The surface covered by the binder was largely helical, with acidic side chains and arginines lying beside an aromatic patch of tyrosine, phenylalanine and a loop tryptophan. It belonged to a polysaccharide deacetylase family protein from Paracoccaceae.

The target sequence was: MSQVHRVQTVSECYSLSFDDGPDPNLTPRLLDHLRQFQARATFFVIGEKAIRHPDLIKCIVEQGHEIGNHSYSHPYMLKLSDGELLRQIDRTQYAVFDACGRWPTLFRAPHGRMKKHQRTMLEFNRQIKCCYWSLDPKDWRDQDAAIIASRIVGEVRRGDIVLTHDVLETSVNGVQDALQAIEASDLQSIPISELMQLGEVITEPEEGRSDFEPLSSISAGTSF

The starting design, a 64-residue minibinder, was: MKLYELIKIISDEEYLRLTKIFHKNKEELKKLVIVKKNLTDFEKEMIVRRKFFKFVFEKLLKEK

Here is the predicted structure of the unmutated complex.
């Protein structure tokens, strides 16, 4: 069963991705940052939030970004029956379609956890691929914009899929700082579905990648 | 009422049953959709799935 972790490519492209949105305050700021740097990304949205902010869903798509499915209510997938799983997926598909006329083709599981049969069911019964990541700056654990930016800038490579959350102000600011720092390079953020067309999709995580030391263990003399 | 609200009115087991009924009939349903542009198979399936479930749920609400 294939899962999307990254793409092996010679193209100078990667994918920023954002989970848990849209957020009515932070997502518009992030969209402005992405536009400033001519970056395009993938937003894995929660269906309940898409219903409350359909104009944001439409705006994301109109600005050239991709919408992915992040369930309807962000439950632990491991606790769901097959029917509950399908309803979580399908409600968000309909909410996104109602808002913008597009059908997500990618799903990212809440907490990054799914059973193998659940991934199989989505791929074969819904034609939706499960999307993971190859670079995790730990923005949820270590909520510091400078730390998040330095982790992205220090590690990002062509073909990477970067996990962040547009519901965290430090993530939105950290992504802006990262984009500013890499602006002089040729590396461009594009939607994950476009990245997947540029090379071989890699379906296994890279061991040891994104094993950043927790912020809580960093001495006060090294704060950024 | 929007389809994302209608879905929650039935049990998980009934939703799976309806999903199986849709899957059994989906290729015939795709033939009944008149489309004005080139759509992928995925897009066609999503269109007919949405119409199927909207019809079924709205009918269920009328019968209650």
């Amino acid at each position: 069963m294939s899962q999307v972790h990254r793409v092996q490519t010679v193209s100078e492209c990667y994918s920023l991705s954002f989970d848990d949105g849209p957020d009515p305050n932070l997502t518009p700021r992030l969209l402005d940052h992405l536009r400033q740097f001519q970056a395009r990304a993938t937003f894995f949205v929660i269906g309940e939030k898409a219903i409350r902010h359909p104009d944001l869903i439409k705006c994301i798509v109109e600005q050239g970004h991709e919408i992915g499915n992040h369930s309807y209510s962000h439950p632990y997938m491991l606790k769901l029956s097959d029917g509950e799983l399908l309803r979580q997926i399908d409600r968000t598909q309909y909410a996104v379609f109602d808002a913008c006329g597009r059908w997500p083709t990618l799903f990212r599981a809440p907490h990054g956890r799914m059973k193998k049969h659940q991934r199989t069911m989505l791929e074969f019964n819904r034609q939706i691929k499960c999307c993971y990541w190859s670079l995790d700056p730990k923005d949820w654990r270590d909520q510091d914009a400078a730390i998040i930016a330095s982790r992205i800038v220090g590690e990002v490579r062509r073909g990477d899929i970067v996990l962040t959350h547009d519901v965290l102000e430090t993530s939105v600011n950290g992504v802006q700082d990262a984009l500013q720092a890499i602006e002089a390079s040729d590396l461009q953020s594009i939607p994950i579905s476009e990245l997947m067309q540029l090379g071989e999709v890699i379906t296994e995580p890279e061991e040891g990648r994104s094993d950043f030391e927790p912020l809580s263990s960093i001495s006060a003399g090294t704060s950024f | 009422m929007k389809l994302y609200e209608l879905i929650k009115i039935i049990s998980d087991e009934e939703y799976l049953r309806l999903t199986k009924i849709f899957h059994k009939n989906k290729e015939e349903l795709k033939k009944l959709v008149i489309v004005k542009k080139n759509l992928t198979d995925f897009e066609k399936e999503m269109i007919v799935r949405r119409k199927f479930f909207k019809f079924v749920f709205e009918k269920l609400l009328k019968e209650k």

All structures and binding effects described here were computed rather than measured, and may be mistaken. Each variant was made from, and compared with, the best design so far, called the reference.

R50Y, in the binder's third helix, was predicted to be harmless. Arginine had rested against target Y94, F97 and W103 and formed a salt bridge with D98. Tyrosine kept all three aromatic neighbours and hydrogen-bonded to D98, apparently a fair exchange, although a few contacts elsewhere lapsed. The starting design remained the reference.

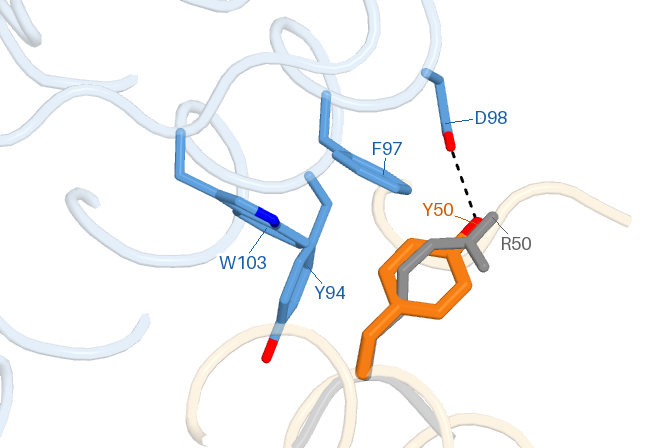
R50Y is shown with the old side chain gray, the new one orange, and target Y94, F97, D98 and W103 blue. The close-ups each come from a single predicted structure, whose polar contacts are dashed; the text follows the consensus of the predictions, so the two can differ.

I7E, in the first helix, was predicted to be very harmful. Isoleucine had fitted among target R87, D90, R91 and Y94. Glutamate formed salt bridges with both arginines but lost touch with D90 and Y94. The new charge pairs probably could not repay the loss of nonpolar packing and the cost of partly burying a carboxylate.

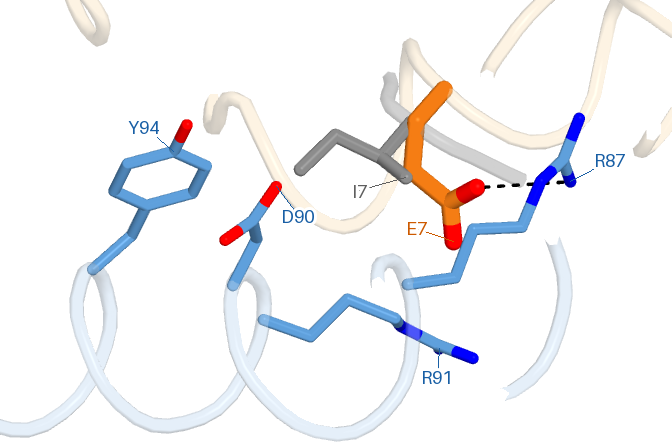
I7E is shown with target R87, D90, R91 and Y94.

In the second helix, H23E came out as harmless in the prediction and was not kept. Histidine had only grazed target N125, whereas glutamate formed a salt bridge with R126. Such a pair at the rim may add little because water competes for both charges.

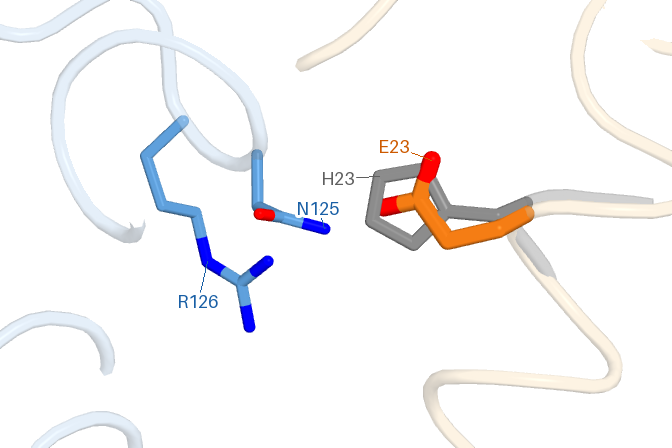
H23E appears beside target N125 and R126.

Together, the second-helix substitutions D12Y and Y15K were predicted to do great harm. D12 had made a hydrogen bond to target S81 and a salt bridge with R87, while Y15 had lain against target L86, R87 and D90, hydrogen-bonding to the last. The variant could not be placed reliably on the target, and the blame could not be divided between the substitutions.

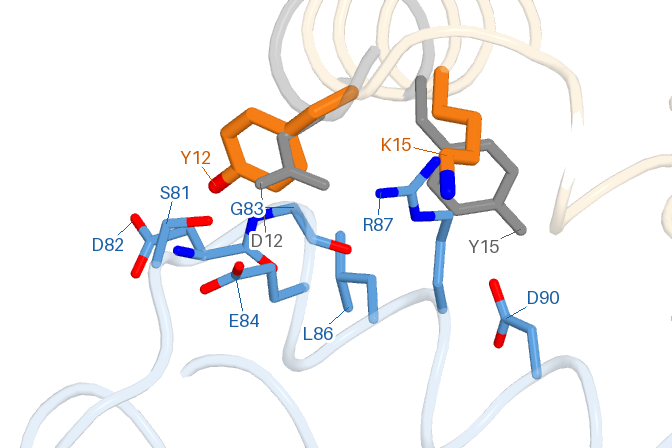
D12Y and Y15K are overlaid on the reference pose near target S81, L86, R87 and D90.

Y4W, in the first helix, was expected to be harmless. Like tyrosine, tryptophan touched target I51, R91, Y94 and A95 and made a backbone hydrogen bond to R91. The larger ring found no new partner, which may explain why it brought no gain. The reference kept Y4.

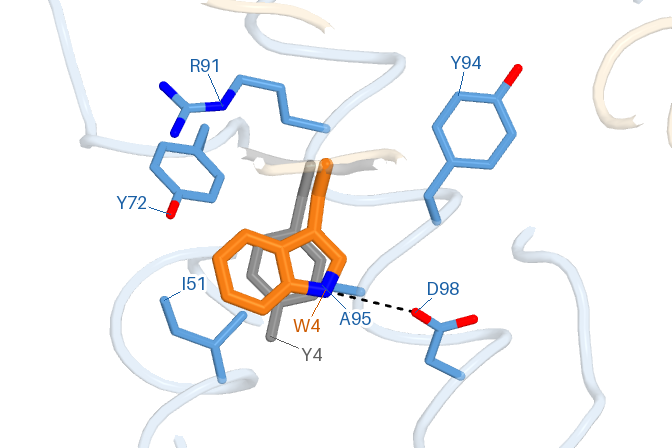
Y4W is drawn with target I51, R91, Y94 and A95.

The third-helix substitution M46N was predicted to be helpful. Methionine had touched target Q93 and W103, and the shorter, polar asparagine reached only W103. Elsewhere, binder S11 gained a backbone hydrogen bond to target R87, and binder T19 a hydrogen bond to target R126. The benefit may therefore have come from a small shift in how the binder sat. This variant became the reference.

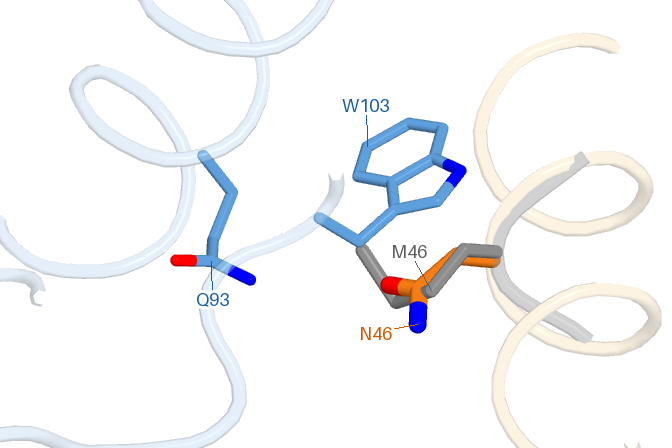
M46N is shown with target Q93 and W103.

L16I, in the second helix, was computed to be harmless. Isoleucine preserved leucine's contact with target D82 and added G83, but hydrogen bonds from binder I7 and T19 disappeared. These changes may have cancelled out, and L16 stayed.

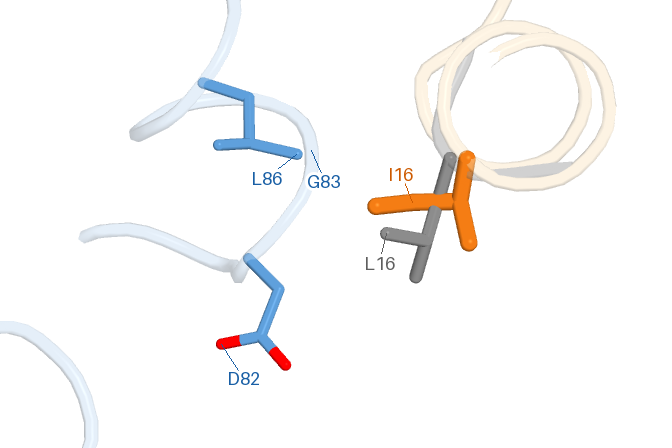
L16I appears near target D82, G83 and L86.

Pairing I10V, in the loop after the first helix, with F53Q, in the third, was predicted to be helpful. Valine kept the backbone hydrogen bond to target R87. Where phenylalanine had scarcely reached target Y94, glutamine lay against it and formed a hydrogen bond. Binder E5 also gained a salt bridge with target R91. The added polar contacts were a plausible cause, but neither substitution was tested alone. Both joined N46 in the reference.

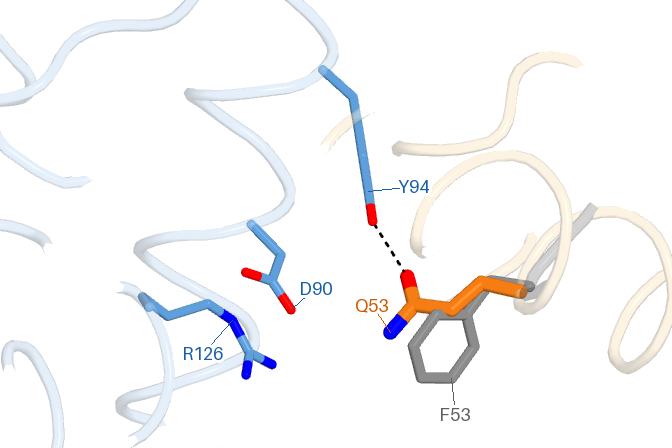
F53Q is drawn with target D90, Y94 and R126.

D12N in the second helix, combined with N46E in the third, was predicted to be severely harmful. The first removed the charge that had paired with target R87, and the second put a charge where asparagine had touched target W103. Either could have been costly, but no dependable model of the complex emerged to show the new contacts.

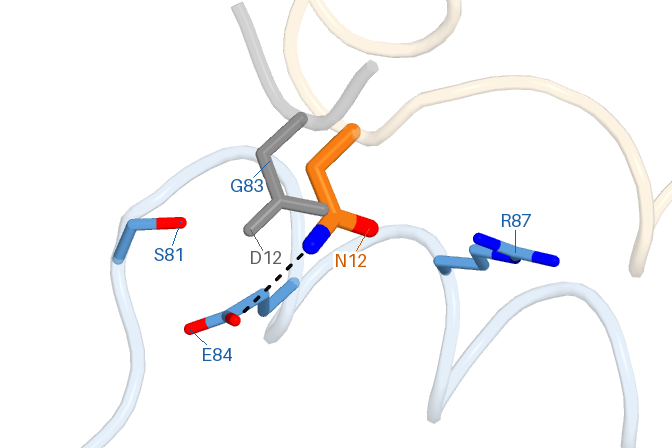
D12N is shown with target S81, G83, E84 and R87.

For K8L, in the first helix, the predicted effect was very harmful. Lysine had leaned on target R91 despite their like charges. Leucine kept that contact without the repulsion, yet the salt bridge from binder E5 to R91 vanished. Lysine may have helped to position E5, so an apparent charge clash is best judged together with its neighbours.

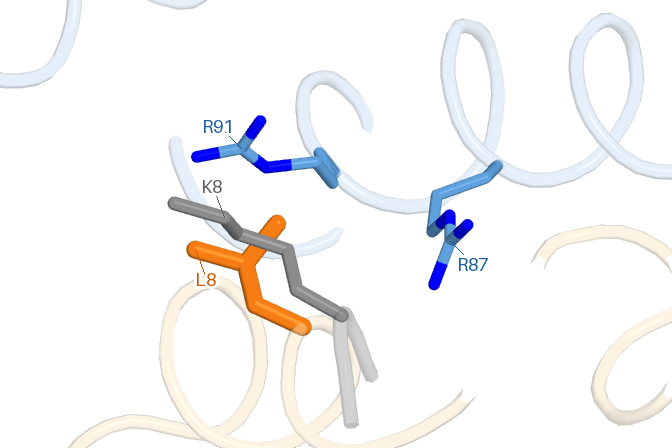
K8L appears beside target R87 and R91.

Y15Q, in the second helix, was predicted to be highly harmful. Tyrosine had covered target L86 and R87 while hydrogen-bonding to D90, and the variant had no convincing bound arrangement. Glutamine can also form hydrogen bonds, so the ring's reach and broad face were probably what it lacked.

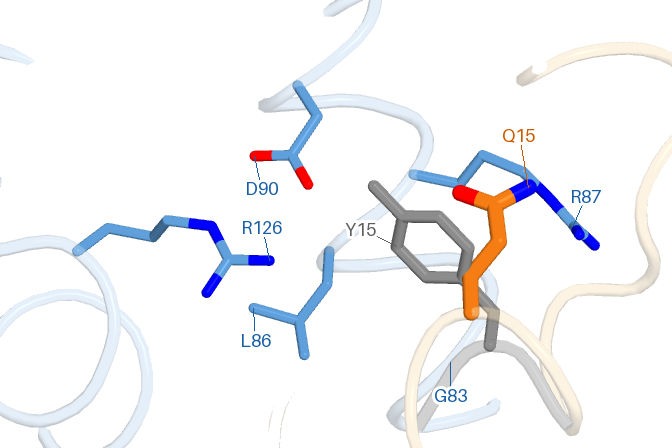
Y15Q is overlaid on the reference pose near target L86, R87 and D90.

D12S, in the same helix, was also expected to be very harmful. Serine still touched target G83 and E84, but the hydrogen bond to S81 was gone and the salt bridge with R87 became a plain hydrogen bond. Binder I7 also lost its backbone hydrogen bond to that arginine. A negative charge at position 12 thus seemed valuable even close to target E84, consistent with both paired variants that had removed it.

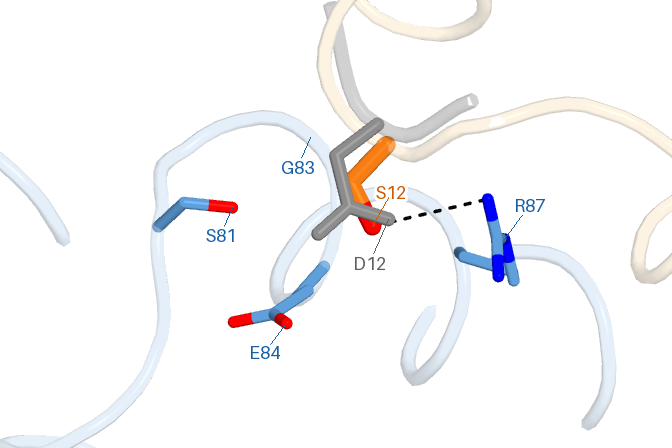
D12S is drawn with target S81, G83, E84 and R87.

In the third helix, R50H was predicted to be strongly harmful. Of arginine's partners on the target, histidine retained only W103, giving up Y94, F97 and the salt bridge with D98. Binder E5 and D12 lost polar contacts too. Histidine was probably too short to span the patch as arginine and tyrosine had.

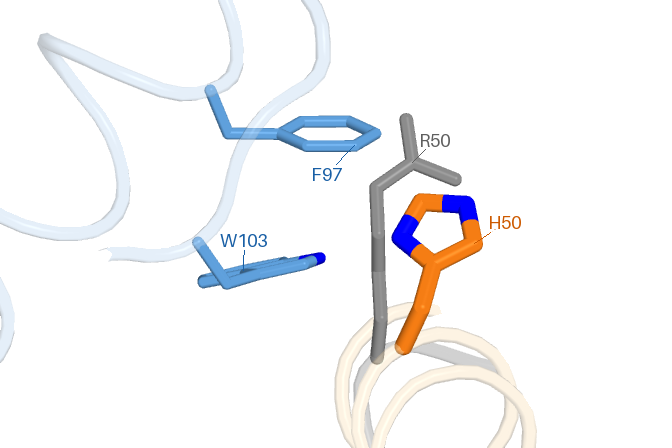
R50H is shown with target F97 and W103, with the reference overlaid on the variant's pose.

E45Q, also in the third helix, came out as very harmful in the prediction. Glutamate had hydrogen-bonded to target Q127, and the variant's placement was uncertain. Glutamine could in principle make a similar bond, so that contact did not explain so large an effect.

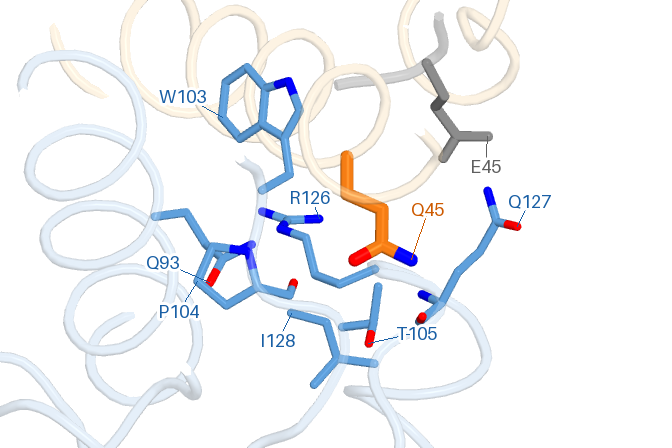
E45Q is overlaid on the reference pose near target W103, R126 and Q127.

The loop substitution S11E was predicted to be severely harmful. Serine had only brushed target R87 in the reference, yet with glutamate no reliable complex was found. The contacts offered no clear reason, though a larger, charged residue beside binder D12 might have disturbed the turn into the second helix.

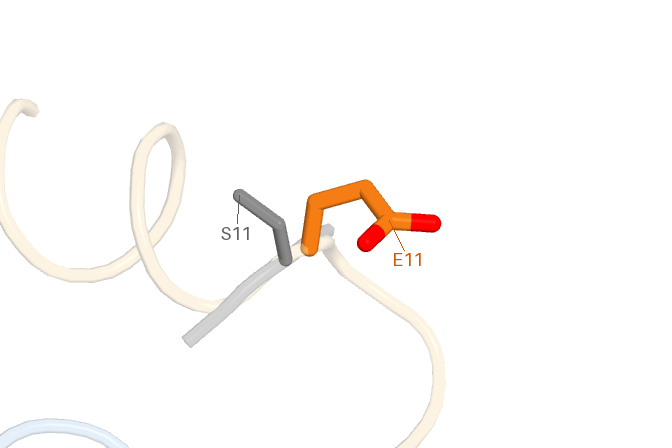
S11E is overlaid on the reference pose, with no target residue near enough to draw.

R50L, in the third helix, was expected to do great harm. Arginine had joined the target's aromatic patch to D98, and the leucine variant could not be positioned with confidence. A short nonpolar side chain presumably lacked both the reach and a polar tip for D98.

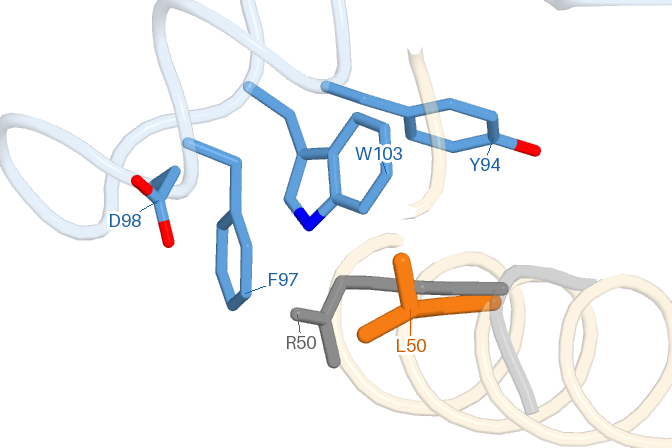
R50L appears with target Y94, F97, D98 and W103.

R50Y, now made in the reference carrying V10, N46 and Q53, was predicted to be helpful and was kept. Tyrosine again lay against target Y94, F97 and W103 and replaced the salt bridge to D98 with a hydrogen bond, its ring suiting the aromatic patch and its hydroxyl the carboxylate. This time no contacts were lost elsewhere, which may be why a substitution that had been neutral in the starting design now helped.

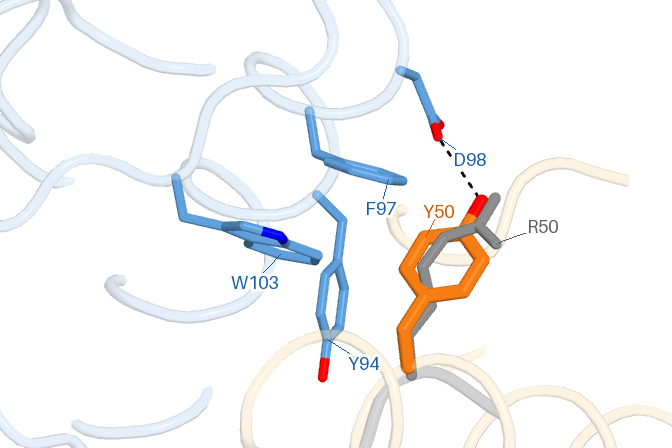
R50Y is drawn with target Y94, F97, D98 and W103.

At the same position, Y50D was predicted to be very harmful. It removed the ring that had met target Y94, F97 and W103, and left no trustworthy bound structure. Aspartate was probably too small for the patch and likely to repel target D98.

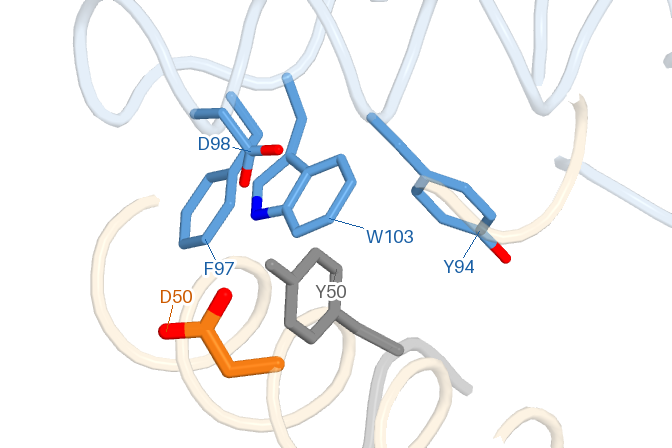
Y50D is overlaid on the reference pose near target Y94, F97, D98 and W103.

The best design overall carried I10V, M46N, R50Y and F53Q. It was predicted to bind far better than the starting design, and its interface was modelled with confidence.

Its sequence was: MKLYELIKIVSDEEYLRLTKIFHKNKEELKKLVIVKKNLTDFEKENIVRYKFQKFVFEKLLKEK

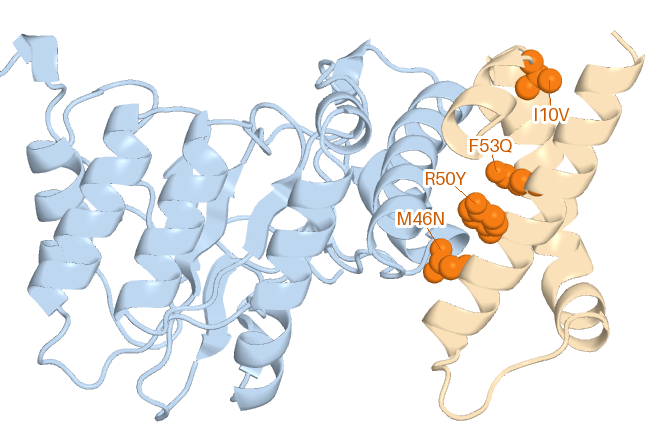
The final complex is shown with the target pale blue, the binder pale orange and the substituted side chains as orange spheres.

On the target's aromatic patch, the predictions favored a long side chain at binder position 50, able to lie against target Y94, F97 and W103 while donating a hydrogen bond to D98. Tyrosine served best once the other substitutions were present, and arginine came next. Nearby, they favored asparagine at 46, and glutamine at 53 when introduced with valine at 10.

Around target R87, D90 and R91, they favored a binder with an aromatic ring at 4, nonpolar isoleucine at 7, lysine at 8, negatively charged aspartate at 12 and tyrosine at 15. Positions 4, 16 and 23 tolerated the alternatives tried. The predictions argued against histidine, leucine or aspartate at 50, glutamate at 7 or 11, losing the ring at 15, and removing the charges at 8, 12 or 45.